# Designing a minibinder for the ribonuclease P protein component

The target is the ribonuclease P protein component from Bacillota.

Target sequence: MGQLVSLCKNHEFRRAYAKGKNYVSPVVVAYVIKNRCHSVRVGITTSKKIGNAVERNRARRVIREAFRELSAQVKPGYDVVFVARGRTPFVKSTEVRQHMIQQLKSAGILAGKRNI

Starting binder: EENEEAEPVIIEGIEESEIEKVVAKKKKAIAKKRGKKESQIEADYVVLKDDNGNPTVFIFIFIYN

Predicted starting complex, target first:
């Protein structure tokens, strides 16, 4: 599974938004839904309202960096879509990761064991 | 930060030129539904295209306390 945008099709994002559970934080929203692929698939959503291309790219980068260290701990079999918020381009990935940890724990998909 | 919520609204077949108008309309509707002022509501959206090139708009309404 590639950690960078393994979700790219409209219906994958639509399913997560429509049927998944959302977990809101000030710096990122997470949508979590079970899949049938026995893998973790990740999508990142940024919009034009976040800002210009620079801000949107920064938001995407911050989210990728925050999730990269957590990805091995996520239970297989789930799609996770992260939606950037207005603050996302302007906060550090460490702050985003703290919120992601709470979101993934609340969803019950963050493993309690170290992964190798 | 207390009751920040996200309400996704999915709209298909909308023209790109109409998106901002529809987003503004949904923002107002959610504000009235929740008893909030529009200044307490933030709306954002993304556009994804299906296999036929038709746009689907996902509107995210964030509600601040």
């Amino acid at each position: 599974m590639g950690q960078l945008v393994s979700l790219c099709k409209n219906h994958e994002f639509r399913r997560a938004y429509a049927k998944g559970k959302n977990y809101v934080s000030p710096v990122v929203v997470a949508y979590v839904i079970k899949n049938r692929c026995h893998s973790v698939r990740v999508g990142i959503t940024t919009s034009k309202k976040i800002g210009n291309a620079v801000e949107r790219n920064r938001a995407r980068r911050v989210i990728r960096e925050a999730f990269r260290e957590l990805s091995a701990q996520v239970k297989p079999g789930y799609d996770v879509v992260f939606v950037a918020r207005g603050r996302t381009p302007f906060v550090k990935s460490t702050e985003v990761r703290q919120h992601m940890i709470q979101q993934l724990k609340s969803a019950g998909i963050l493993a309690g064991k170290r992964n190798i | 930060e207390e009751n920040e919520e996200a309400e996704p609204v999915i709209i298909e077949g909308i023209e790109e030129s109409e998106i901002e108008k529809v987003v503004a309309k949904k923002k107002k509707a959610i504000a009235k539904k929740r008893g909030k002022k529009e200044s307490q509501i933030e709306a954002d959206y993304v556009v994804l295209k299906d296999d036929n090139g038709n746009p689907t708009v996902f509107i995210f309404i964030f509600i601040y306390n």

Every structure and outcome here is computed, and nothing has been measured.

## The third strand

Step 1. When Phe60Tyr is introduced into the starting binder, predicted binding declines. The substitution adds a hydroxyl to a ring on the binder's third strand. Neither version can be placed reliably on the target, so no contacts explain the decline. Phe60 stays.

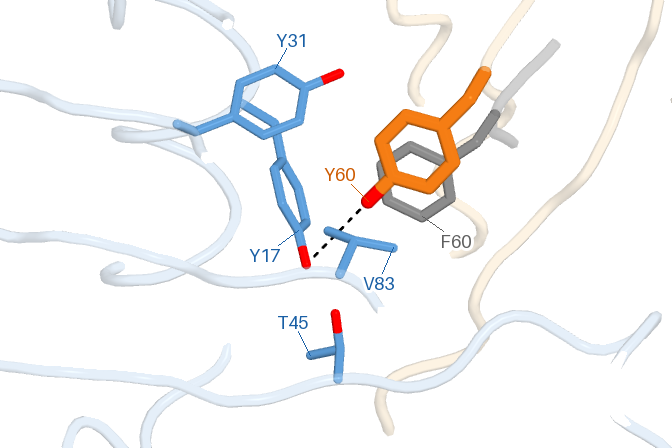
Phe60Tyr, with the old side chain in gray, the new one in orange, and target Tyr17, Tyr31, Thr45 and Val83 in blue. Dashes in these pictures mark polar contacts in a single prediction; some don't hold up in repeat predictions, and the text doesn't count them.

Step 2. After Val57Asp, the binder is predicted to bind far more tightly. With valine at this third-strand position, it has no dependable placement. With aspartate it docks, and the new side chain lies against target Arg14 in a salt bridge. Pairing a carboxylate with this positively charged helix residue probably anchors the binder. This becomes the best design so far.

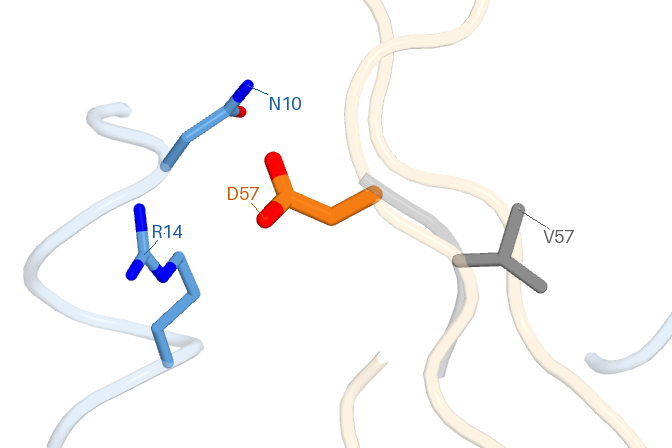
Val57Asp, shown with target Asn10 and Arg14.

## Backbone contacts and the N-terminal loop

Step 3. Following Ala6Met, the modelled complex shows greatly impaired binding. Binder Ala6, on the first strand, rests against target Asn22 and makes backbone hydrogen bonds to target Asn22 and Tyr31. With methionine, the docking becomes uncertain. In this version of the binder, a longer side chain may disrupt that close approach. Ala6 stays.

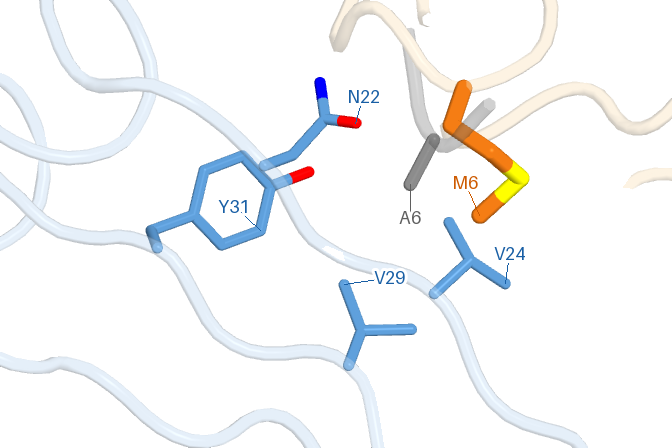
Ala6Met, shown with target Asn22, Val24, Val29 and Tyr31.

Step 4. When Glu4Ile is introduced into the best design so far, predicted binding falls steeply. Glu4, in the binder's N-terminal loop, touches target Val24 and forms a salt bridge with target Arg85. Isoleucine cannot pair with a charge, and the variant finds no reliable placement. The interface at this stage may depend on that bridge, and Glu4 is kept.

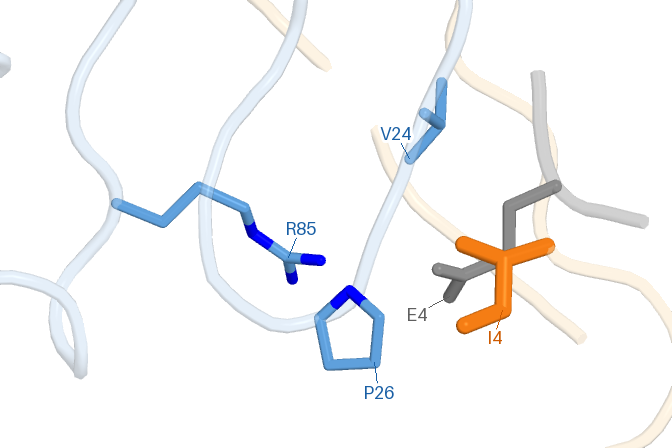
Glu4Ile, shown with target Val24, Pro26 and Arg85.

Step 5. After Lys49Tyr, the binder is expected to bind much more loosely. Binder Lys49, on the second strand, makes a backbone hydrogen bond to target Asn10 and sits near the like charge of target Lys48. Tyrosine should remove that repulsion, yet the binder loses its defined position. The contacts do not explain this, and the substitution is dropped.

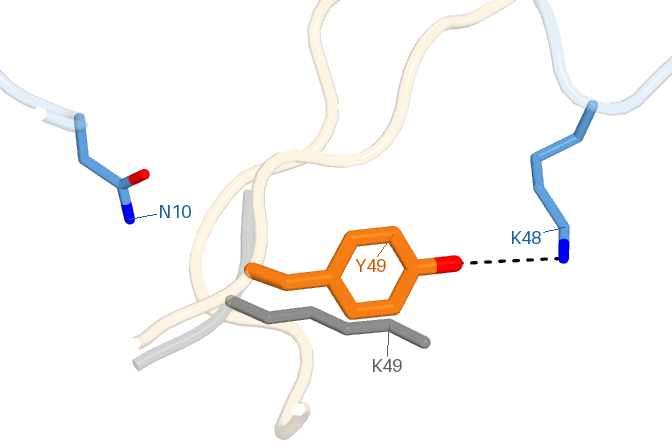
Lys49Tyr, shown with target Asn10 and Lys48.

Step 6. Following Ala6His, computed binding is severely impaired. No clear docking remains to support the backbone hydrogen bonds to target Asn22 and Tyr31. Histidine is more polar than methionine, but both are much larger than alanine, which suggests that size is the difficulty here. Ala6 stays.

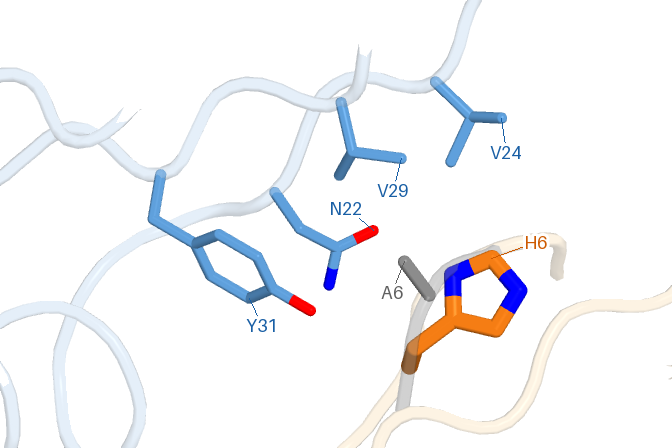
Ala6His laid onto the earlier design's pose, with target Asn22, Val24, Val29 and Tyr31.

Step 7. When Ala6Leu is introduced, predicted binding drops sharply. Alanine's close fit against target Asn22 again gives way to an uncertain placement. Flexible, aromatic and branched replacements all fare alike, so the first strand, as it currently lies, seems to have little room at this position. The variant is set aside.

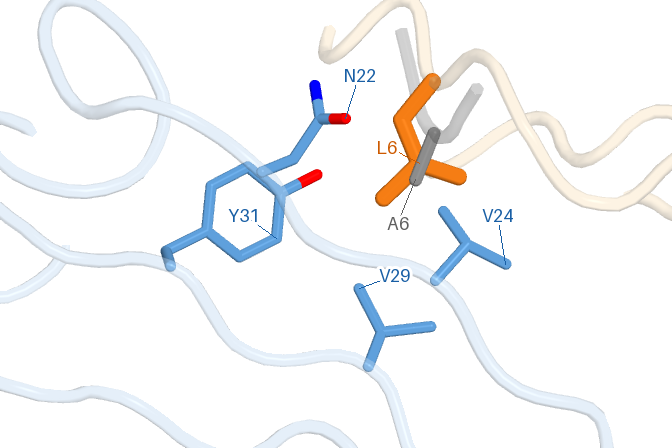
Ala6Leu, shown with target Asn22, Val24, Val29 and Tyr31.

## The target's basic loops

Step 8. After Ile63Arg, the binder is predicted to bind far more weakly. Ile63, on the binder's third strand, leans against target Arg85. An arginine there would replace a nonpolar contact with neighbouring positive charges, a plausible reason that the variant has no settled position. Ile63 stays.

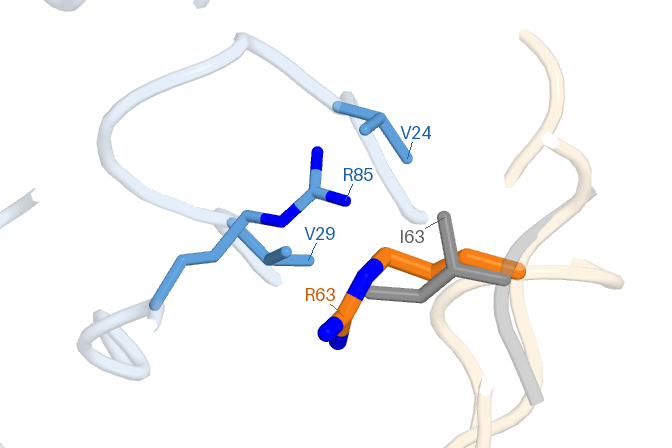
Ile63Arg laid onto the earlier design's pose, with target Val24, Val29 and Arg85.

Step 9. Following Asp44Glu, the modelled complex shows much poorer binding. Binder Asp44, on the second strand, hydrogen-bonds to target Ser47 and touches target Ser47 and Lys49. Glutamate keeps the Ser47 interactions but trades Lys49 for packing and a salt bridge with target Arg85.

Elsewhere, binder Tyr45 gains a backbone hydrogen bond to target Ser47, and binder Val47 and Ile61 meet target Lys48 and Tyr31, respectively. However, the hydrogen bonds from binder Glu5 to target Asn22 and from binder Ala6 to target Tyr31 disappear, and binder Ile10 leaves target Arg14. The extra methylene may shift the binder toward the loops at the first strand's expense. Asp44 is kept.

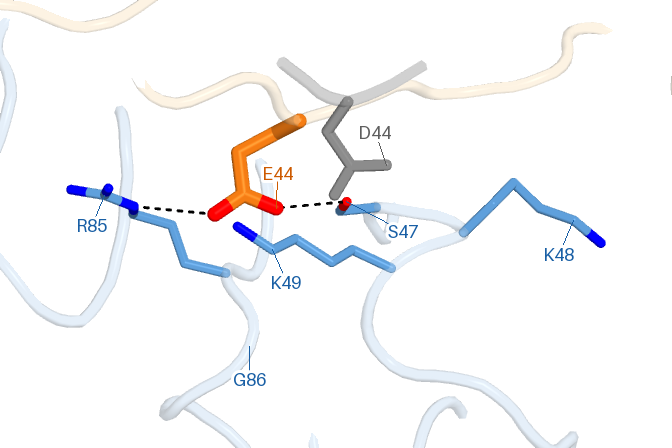
Asp44Glu, shown with target Ser47, Lys48, Lys49, Arg85 and Gly86.

## The target's helix and neighbouring strands

Step 10. When Ile10Asn is introduced into the best design so far, predicted binding declines steeply. Binder Ile10, on the first strand, lies against target Arg14 and Ala18, whereas the asparagine variant cannot be placed with confidence. A polar amide is probably a poor partner for alanine's methyl group and arginine's hydrocarbon stem. Ile10 stays.

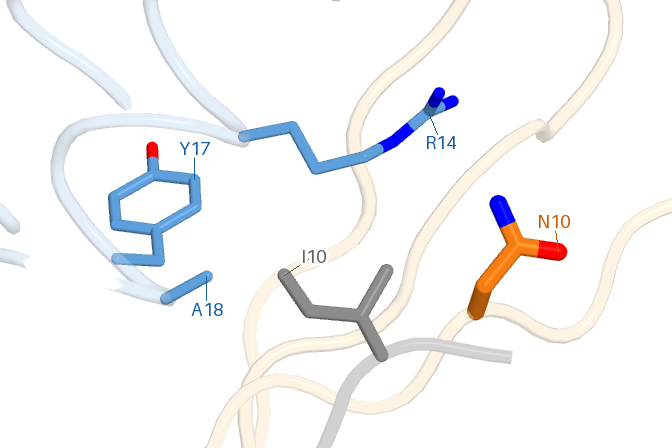
Ile10Asn, shown with target Arg14, Tyr17 and Ala18.

Step 11. After Asp44Ser, Leu48Asn and Asp57Trp together, the binder is expected to bind far more loosely. Beforehand, binder Asp44 hydrogen-bonds to target Ser47, binder Leu48 contacts target Asn10 and Phe13, and binder Asp57 pairs with target Arg14. Afterwards, the docking is unresolved. Losing acids beside a basic surface could be costly, as could losing leucine's packing, but the effects cannot be separated. None is kept.

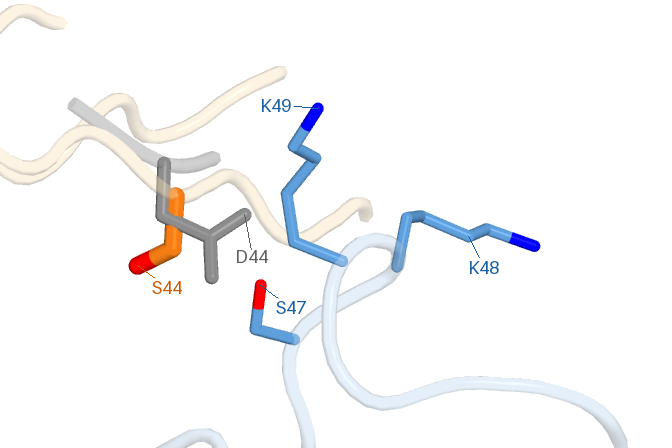
Asp44Ser, shown with target Ser47, Lys48 and Lys49.

Step 12. Following Ala6Leu, Leu48Lys and Asp50Glu, computed binding is greatly impaired, and no reliable placement remains. Leu48Lys puts a charge where the binder's second strand meets target Phe13, while Asp50Glu lengthens a loop residue that only grazes target Asn10. Ala6Leu alone already causes a large decline, so this says little about the other two. All are dropped.

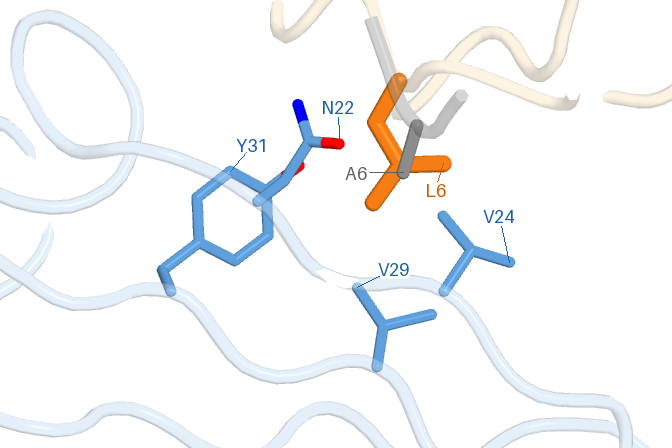
Ala6Leu, shown with target Asn22, Val24, Val29 and Tyr31.

Step 13. When Pro8Gln is introduced, predicted binding improves. Pro8, on the binder's first strand, simply rests against target Tyr17. Glutamine hydrogen-bonds to that residue's backbone and to target Asn22 and Tyr31, and also lies against Tyr31. Its amide likely suits these polar groups, and removing proline may let the strand relax.

Binder Ile10 gains contact with target Tyr17, and binder Leu48 with target Arg14. Meanwhile, binder Glu5 loses its hydrogen bond to target Asn22, and binder Ala6 loses its packing on target Asn22 and its backbone bond to target Tyr31. Gln8 joins Asp57 in the best design so far.

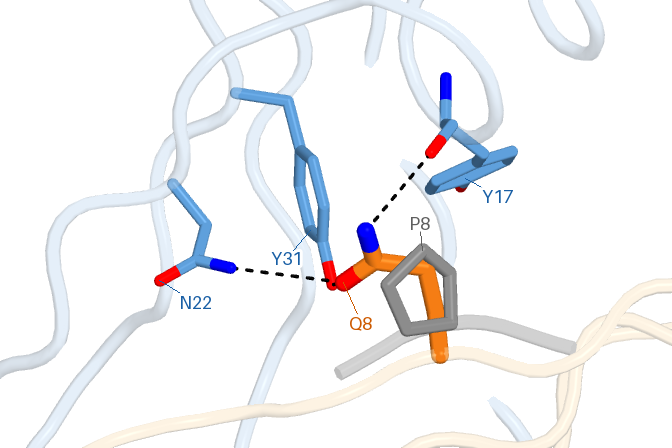
Pro8Gln, shown with target Tyr17, Asn22 and Tyr31.

Step 14. After Glu1Ser, Ala6Met and Lys49Tyr, the binder is predicted to bind more tightly. Binder position 1 has no lasting target contact in either form. Where Ala6 offers only a backbone hydrogen bond to target Asn22, Met6 spreads across target Asn22, Val24 and Tyr31. Binder Lys49 by now only brushes target Asn10, whereas Tyr49 makes a backbone hydrogen bond to it.

Binder Val46 and Leu48 also reach target Tyr17, and binder Ile63 takes over from Glu4 against target Val24. Binder Gln8 gives up its hydrogen bond to target Asn22 and its packing against target Tyr31.

Ala6Met and Lys49Tyr are each strongly unfavorable alone in the Pro8 design. Gln8 may reposition the strand enough to admit methionine, but no single substitution can be credited here. All three are carried forward.

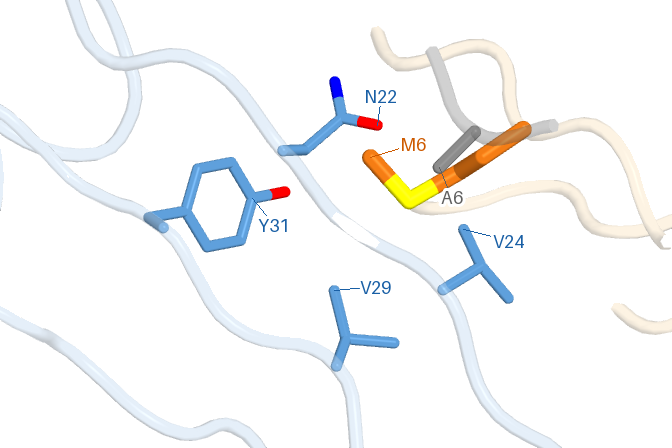
Ala6Met, shown with target Asn22, Val24, Val29 and Tyr31.

## The rim of the interface and the binder's helix

Step 15. Following Glu4Ile, Lys33Arg and Asn52Asp, the modelled complex shows essentially unchanged binding. Binder position 4 trades its salt bridge with target Arg85 for nonpolar contact with target Val24 and Pro26. Binder positions 33, in the helix, and 52, in a loop, make no consistent target contact before or after. Binder Met6 also reaches target Val29, and binder Val47 meets target Lys48. Unlike in step 4, new packing may offset the lost bridge, although the accompanying substitutions could contribute. None is adopted.

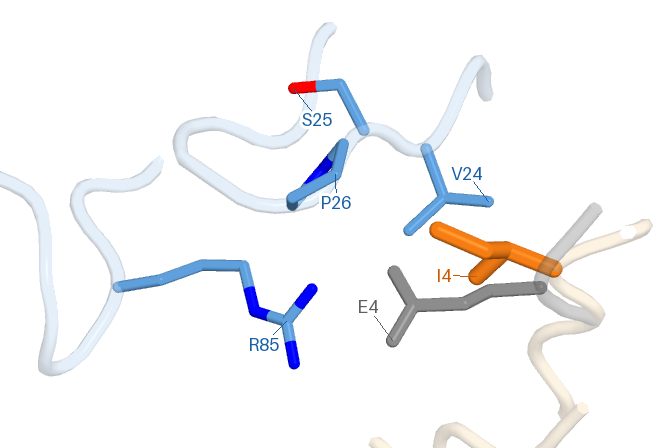
Glu4Ile, shown with target Val24, Ser25, Pro26 and Arg85.

Step 16. When Ile30Val is introduced into the best design so far, predicted binding falls sharply. Ile30 sits in the binder's helix without any persistent target contact, yet removing one carbon leaves the docking uncertain. Interface contacts cannot explain this, though the side chain may support the binder's fold. Ile30 stays.

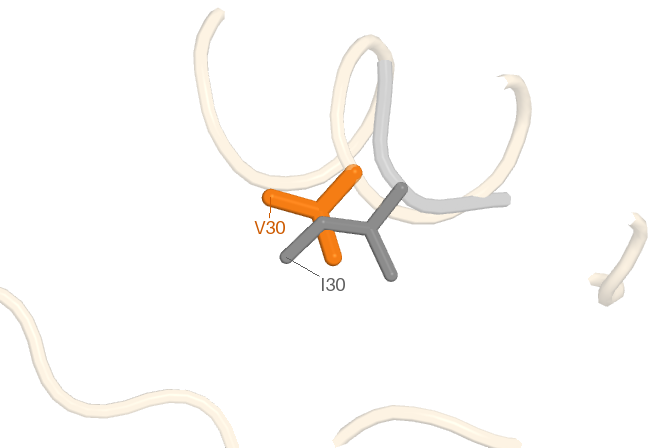
Ile30Val laid onto the earlier design's pose, with no target residue close enough to be drawn.

## The whole interface

The best design overall comes from step 14. It carries Glu1Ser, Ala6Met, Pro8Gln, Lys49Tyr and Val57Asp, and is predicted to bind far better than the start, with a confidently modelled interface.

Final binder: SENEEMEQVIIEGIEESEIEKVVAKKKKAIAKKRGKKESQIEADYVVLYDDNGNPTDFIFIFIYN

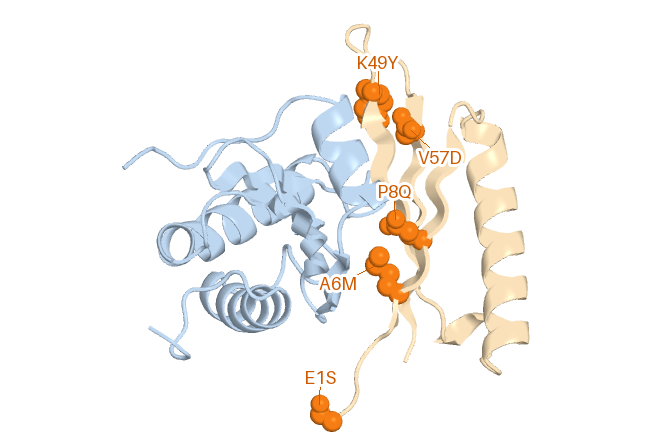
The final complex, with the target in pale blue, the binder in pale orange, and side chains that differ from the start as orange spheres.

The predictions favor a binder that presents acids to the target's arginines. Binder Asp57, the best-supported case, pairs with target Arg14, as does binder Glu12. Binder Glu4 and Glu42 pair with target Arg85.

They also favor nonpolar side chains at binder positions 10, 46, 48 and 59, gathered around target Tyr17, and at position 63, against target Val24 and Arg85. Hydrogen bonds complete the site: binder Gln8 to the target's Tyr17 backbone and Tyr31, the short binder Asp44 to target Ser47, and binder Tyr49 and Thr56 to target Asn10.

The predictions argue against a positive charge at binder position 63, a polar amide at 10, a longer acid at 44 and a smaller side chain at 30. Other preferences depend on context. Binder Met6 and Tyr49 are accepted, and Glu4 is replaceable, only in combinations that include Gln8, so a rejected substitution can be worth retesting once its surroundings change.